A nanobody against the murein hydrolase activator NlpD

Our target is NlpD from Paraburkholderia, possibly a single domain of it: MLAWPLRGPVLKRFVPGKTNGIVIGGQAGEPVRAAAAGRVVYAGTGIPAYGPLVIIKHNDSLITAYGQNGKLLVQEGEAVTQGQPVGEVGQDSNGIASIQFEVRQDGRPADPLAWLPR

Our starting binder is this nanobody: QVQLVESGGGSVQAGGSLRLSCAASGSISSINIMGWFRQAPGKEREGVAALNTRKGKTYYANSVKGRFTVSLDNAKNTVYLQMNSLKPEDTALYYCAATEIESKNPLDKDIYFYWGQGTQVTVSA

Numbering runs sequentially along each chain, with no antibody scheme applied. All the structures and outcomes we will see come from computation, and none from experiment.

The target's site combines a nonpolar patch with charged neighbors. Strands supply V41, Y42, I55, K57 and R104, a helix supplies Y50, and loops supply I47 and D60. The nanobody meets this surface mainly through CDR3. From its framework, E44 lies against the like-charged target D60, W115 rests on target G107, and the backbone of G116 hydrogen-bonds to target R108. Every mutation is made in the binder, and each mutant is built from the running best and compared with it.

Mutant 1. We begin with N52L in CDR2, and T99S and I101L in CDR3. N52 and T99 have no lasting contact with the target, while I101 packs against target Y42 and I47. The mutant ranks worse. It cannot be placed on the target with confidence, so we have no new contacts to read. Leucine branches differently from isoleucine and may fit less well, but any of the three mutations could be responsible.

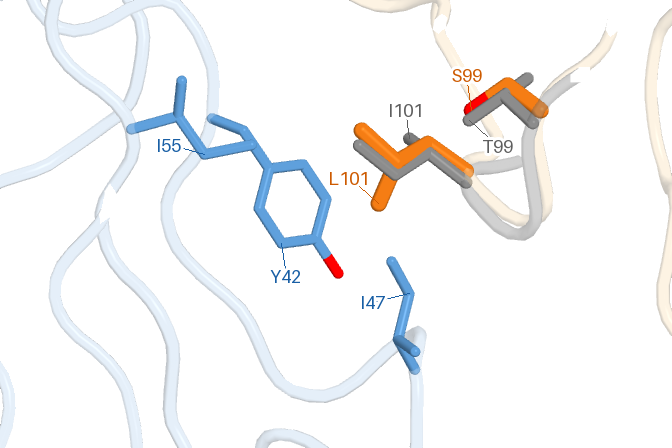
I101L and T99S near target Y42, I47 and I55, with old side chains in gray, new ones in orange and target residues in blue. Each close-up shows one of several predicted models, with close polar atoms joined by dashes; the description keeps to bonds found in a majority of the models.

Mutant 2. Next come E100D, D110F and F113S, all in CDR3. E100 leans on target I47, and D110 touches target V41 and forms a salt bridge with K57. F113 lies against target Y50, I55 and R104, with a backbone hydrogen bond to R104. Predicted affinity falls, and no reliable pose emerges. Losing both a charge pair and a large nonpolar side chain is a plausible cause.

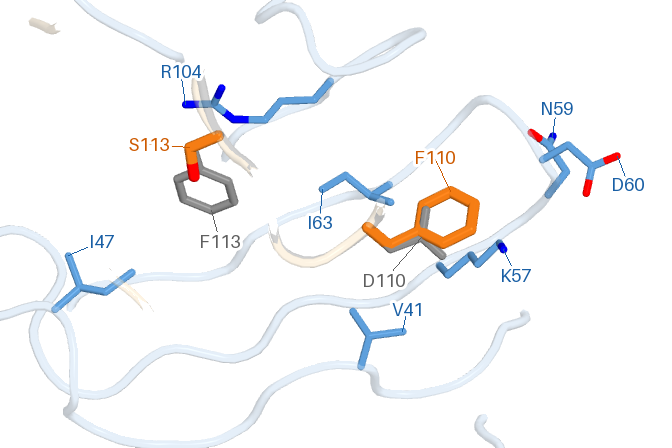
D110F and F113S, overlaid on the earlier design's pose, with target residues including V41, K57 and R104.

Mutant 3. I101W, D110Y and F113W put large aromatics at three contact points: the target's Y42 and I47, its K57, and its Y50, I55 and R104, respectively. Predicted affinity decreases, with the binding mode left uncertain. The rings may be too bulky, and tyrosine cannot supply a negative charge for K57.

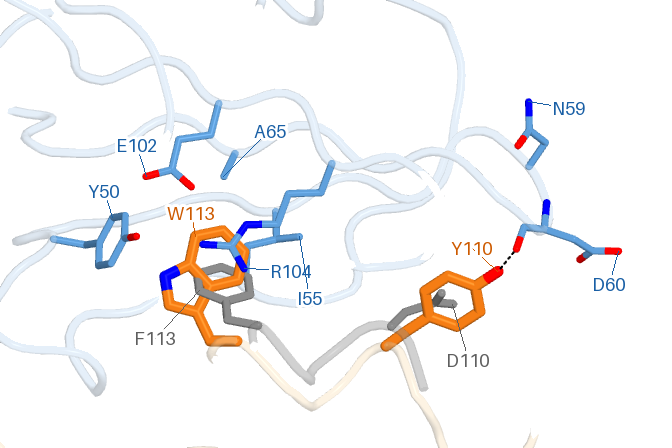
F113W and D110Y, with target residues including Y50, I55 and R104.

Mutant 4. D110E lengthens the acid paired with target K57, and F113Y adds a hydroxyl to the ring beside target Y50 and I55. This pair ranks worse and gives no trustworthy pose. Since glutamate keeps the charge, we might suspect the hydroxyl in nonpolar surroundings, though neither mutation is tested alone.

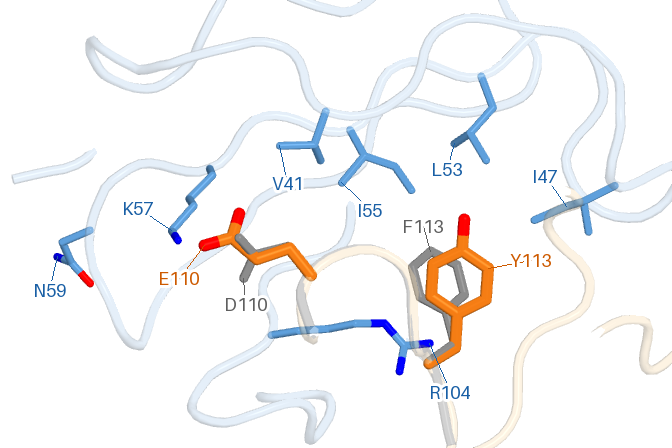
F113Y and D110E, superimposed on the earlier design's pose, with target residues including I55, K57 and R104.

Mutant 5. Now we combine I111D with F113V. In CDR3, I111 only grazes target V41, whereas F113 spans target Y50, I55 and R104. Predicted affinity falls, and the placement is unresolved. An acid near a nonpolar patch could be costly, and valine may be too short to stand in for the ring.

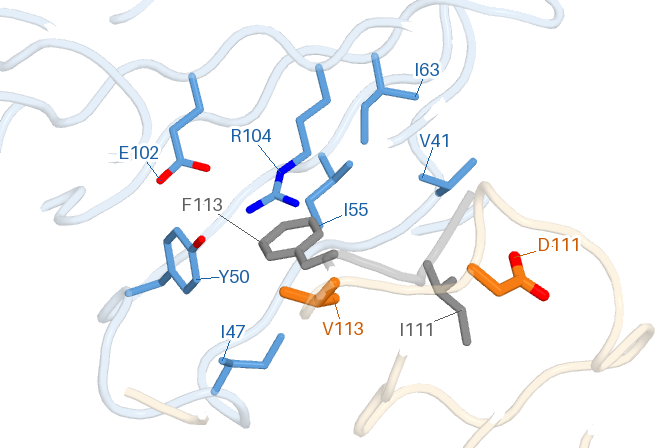
F113V and I111D, with target residues including V41, Y50, I55 and R104.

Mutant 6. S103H alters a CDR3 serine that makes no regular contact with the target. Predicted affinity rises. The histidine packs against target Y42 and E76, and hydrogen-bonds to both E76 and the backbone of V41. Its longer, polar side chain apparently reaches partners that serine cannot. We carry S103H forward in the running best.

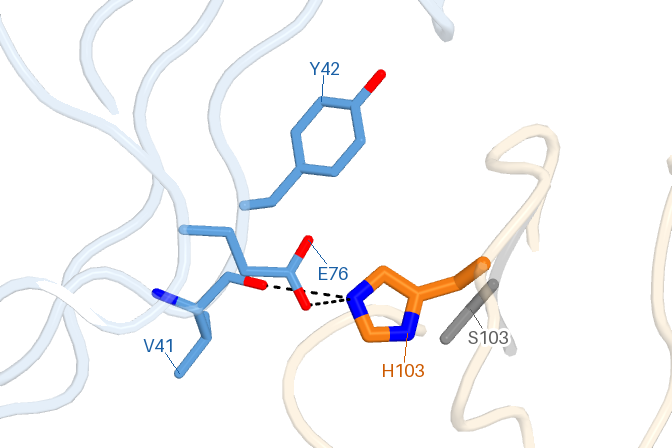
S103H with target V41, Y42 and E76.

Mutant 7. Here we have I101P, E102F and H103S. I101 sits on target Y42 and I47, the binder's E102 has no stable partner, and H103 holds its new contacts with target V41, Y42 and E76. The mutant ranks far worse, without a dependable pose. Serine presumably gives up the histidine's hydrogen bonds, while proline may both cut packing and bend the loop.

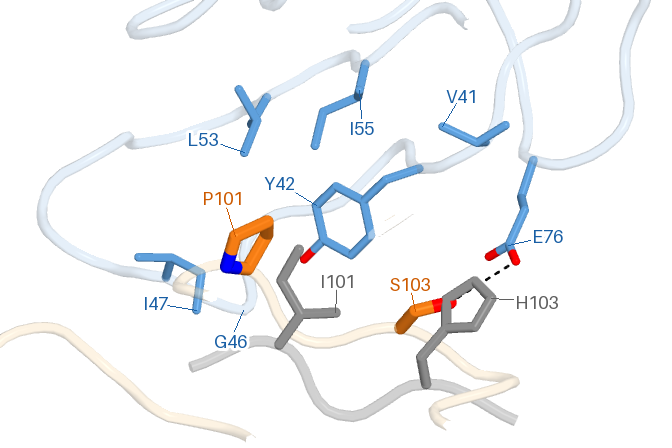
I101P and H103S, with target residues including V41, Y42, I47 and E76.

Mutant 8. I101A trims the side chain lying against target Y42 and I47 to a methyl group. Predicted affinity decreases sharply, and the complex is no longer modelled with confidence. With only one mutation, we can assign the loss to position 101. The likely reason is that alanine covers too little of those two nonpolar residues.

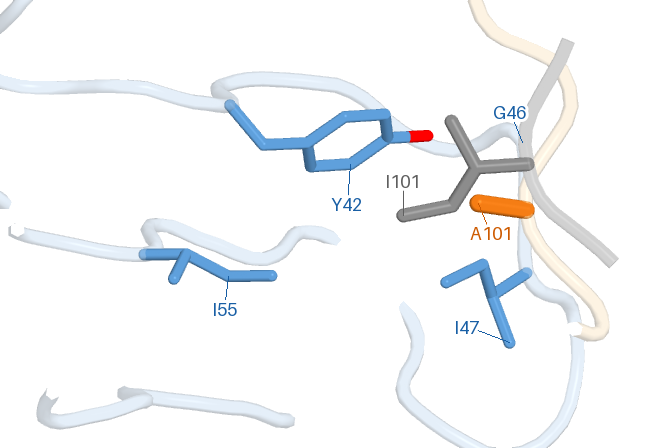
I101A with target Y42, G46, I47 and I55.

Mutant 9. E100N and D108V each remove a negative charge from CDR3. E100 rests against target I47, and D108 just brushes target V41. We see a large fall in predicted affinity and no settled pose. These modest contacts do not explain so large an effect, and we cannot separate the two mutations.

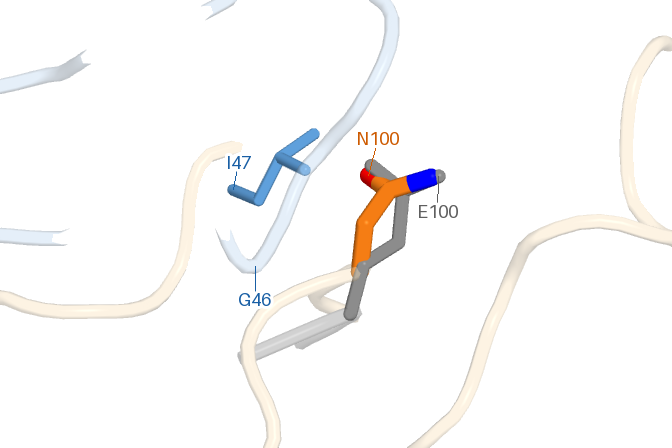
E100N with target G46 and I47.

Mutant 10. I101G removes the side chain touching target Y42 and I47. With it comes K109S, at a CDR3 lysine that hydrogen-bonds to the backbone of target D60 but sits near the like-charged K57. This one ranks far worse, and its position on the target is unclear. Given the alanine result, glycine could account for the loss, hiding any effect of K109S.

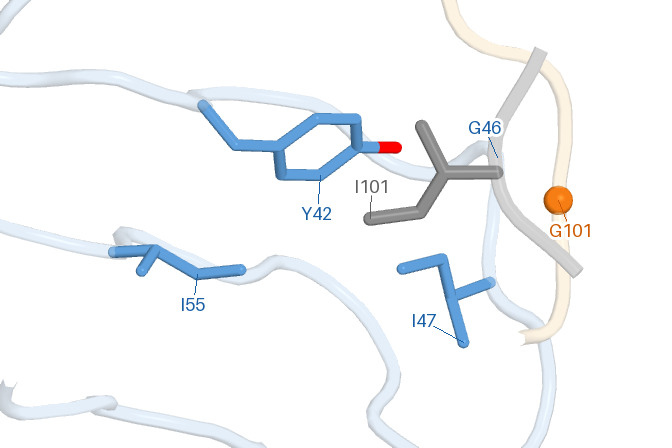
I101G with target Y42, G46, I47 and I55.

Mutant 11. We take I101P and H103S again, this time leaving the binder's E102 alone. The old residues contact target Y42 and I47, and target V41, Y42 and E76, respectively. Predicted affinity falls steeply, again with no credible pose, so E102F is not needed for such a loss. The starting design has a pose with serine at 103, which casts suspicion on the proline.

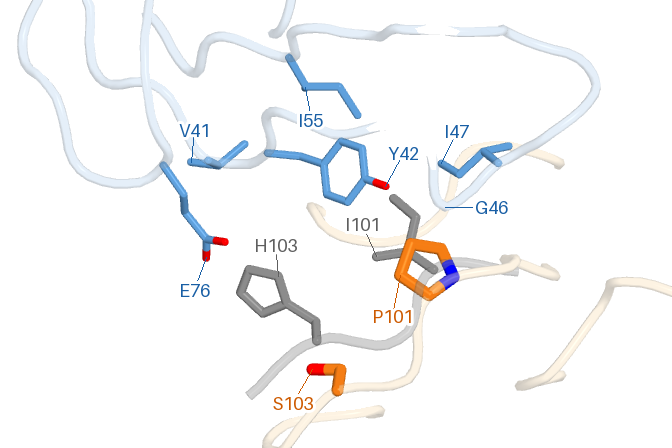
I101P and H103S, with target residues including Y42, I47, I55 and E76.

Mutant 12. D108I replaces the aspartate at the edge of target V41 with a nonpolar side chain. Predicted affinity increases. Isoleucine also only skims V41, so the contacts offer no explanation. Shedding a charge here may help, but valine does that too in mutant 9, where E100N clouds the reading. D108I joins S103H in the running best.

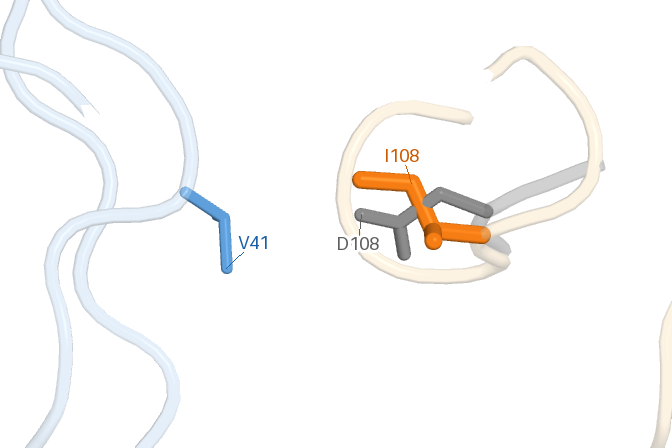
D108I with target V41.

Mutant 13. We pair E100P with D110E. E100 lies on target I47, and D110 now packs against target K57 and I63 while keeping its salt bridge to K57. The mutant ranks better. Proline still touches I47 and glutamate retains the aspartate's contacts, although the binder's F113 loses its packing against target I55 and R104. Proline may stiffen the loop, or glutamate may reach K57 more comfortably, but neither can take sole credit. Both go into the running best.

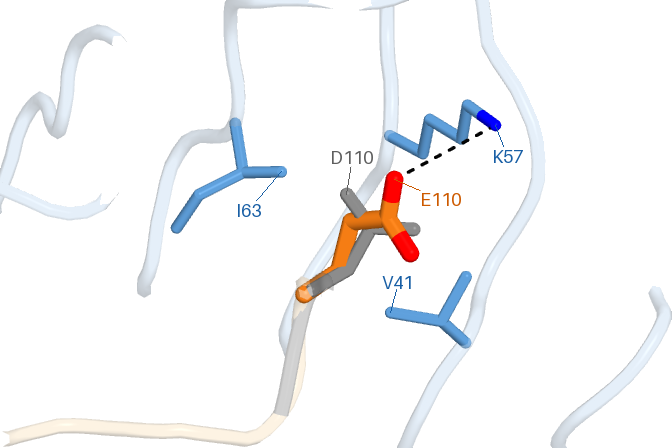
D110E with target V41, K57 and I63.

Mutant 14. I101D places an acid where isoleucine meets target Y42 and I47. The decrease in predicted affinity is large, and no convincing pose remains. Aspartate is close to isoleucine in length, but burying its charge against these residues is probably expensive. Together with I101A, this points to a need for both bulk and nonpolar character.

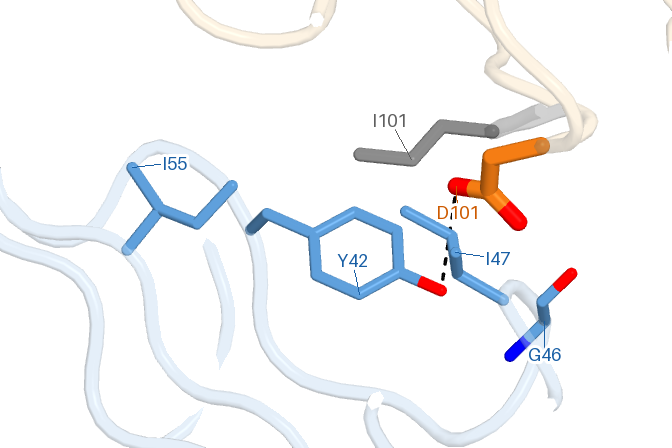
I101D with target Y42, G46, I47 and I55.

Mutant 15. The mutations are E102D, I111L and F113M. The binder's E102 lightly touches target Y42, and I111 grazes V41 and Y42. F113 packs on target Y50 and keeps its backbone hydrogen bond to R104. Predicted affinity rises. L111 now packs against Y42, and M113 keeps the ring's contacts while regaining packing on R104. D102 has no persistent contact, and the binder's H103 loses its bond to the V41 backbone. Leucine and flexible methionine may fit this surface more closely, though the gain belongs to the trio. All three stay in the running best.

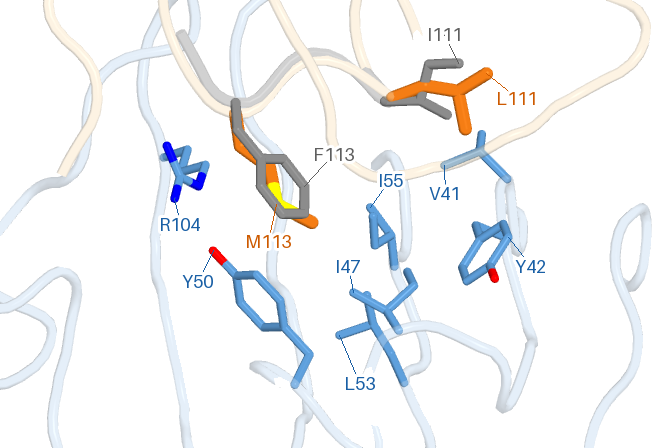
F113M and I111L, with target residues including Y42, Y50 and R104.

Mutant 16. Consider P100S, E110D and Y114H, all in CDR3. P100 rests on target I47, E110 packs against target K57 and I63 and pairs with the lysine's charge, and Y114 has no consistent contact. The combination ranks worse. Serine hardly reaches I47, aspartate keeps the salt bridge and packing, and histidine finds no steady partner. Reduced contact with I47 is the visible change and a possible cause, but it is not isolated.

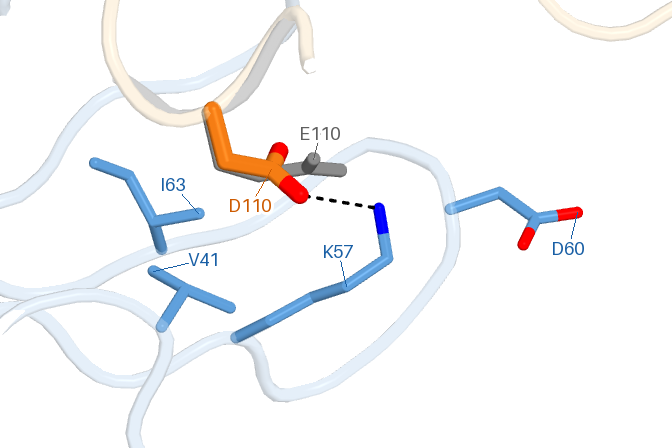
E110D with target V41, K57, D60 and I63.

The best design overall is mutant 15, carrying E100P, E102D, S103H, D108I, D110E, I111L and F113M. It ranks far better than the start, and its interface is predicted with confidence: QVQLVESGGGSVQAGGSLRLSCAASGSISSINIMGWFRQAPGKEREGVAALNTRKGKTYYANSVKGRFTVSLDNAKNTVYLQMNSLKPEDTALYYCAATPIDHKNPLIKELYMYWGQGTQVTVSA

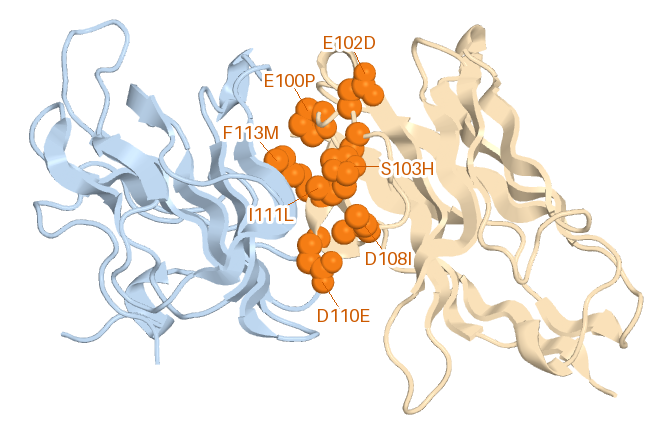
The whole final complex, with the target in pale blue, the binder in pale orange and side chains that differ from the start as orange spheres.

So what does this target want from a binder? The predictions favor a CDR3 that covers target Y42 and I47 with medium-sized nonpolar side chains. Isoleucine at binder position 101 has the clearest support, with proline at 100 and leucine at 111 alongside it. They also favor histidine at 103, hydrogen-bonded to target E76, and isoleucine over aspartate at 108. An acid at 110 pairs with target K57, while methionine or phenylalanine at 113 packs on target Y50 and offers a backbone hydrogen bond to R104.

Around this core, the modelled binder uses Q1, R45 and K109 to hydrogen-bond to the backbones of target K18, D106 and D60, respectively, and W115 and G116 to hold target G107 and R108.

Above all, the predictions argue against shrinking position 101 or giving it a negative charge. More tentatively, since these mutations come only in combinations, they argue against aromatics at 110, an acid at 111, and small side chains, tyrosine or tryptophan at 113.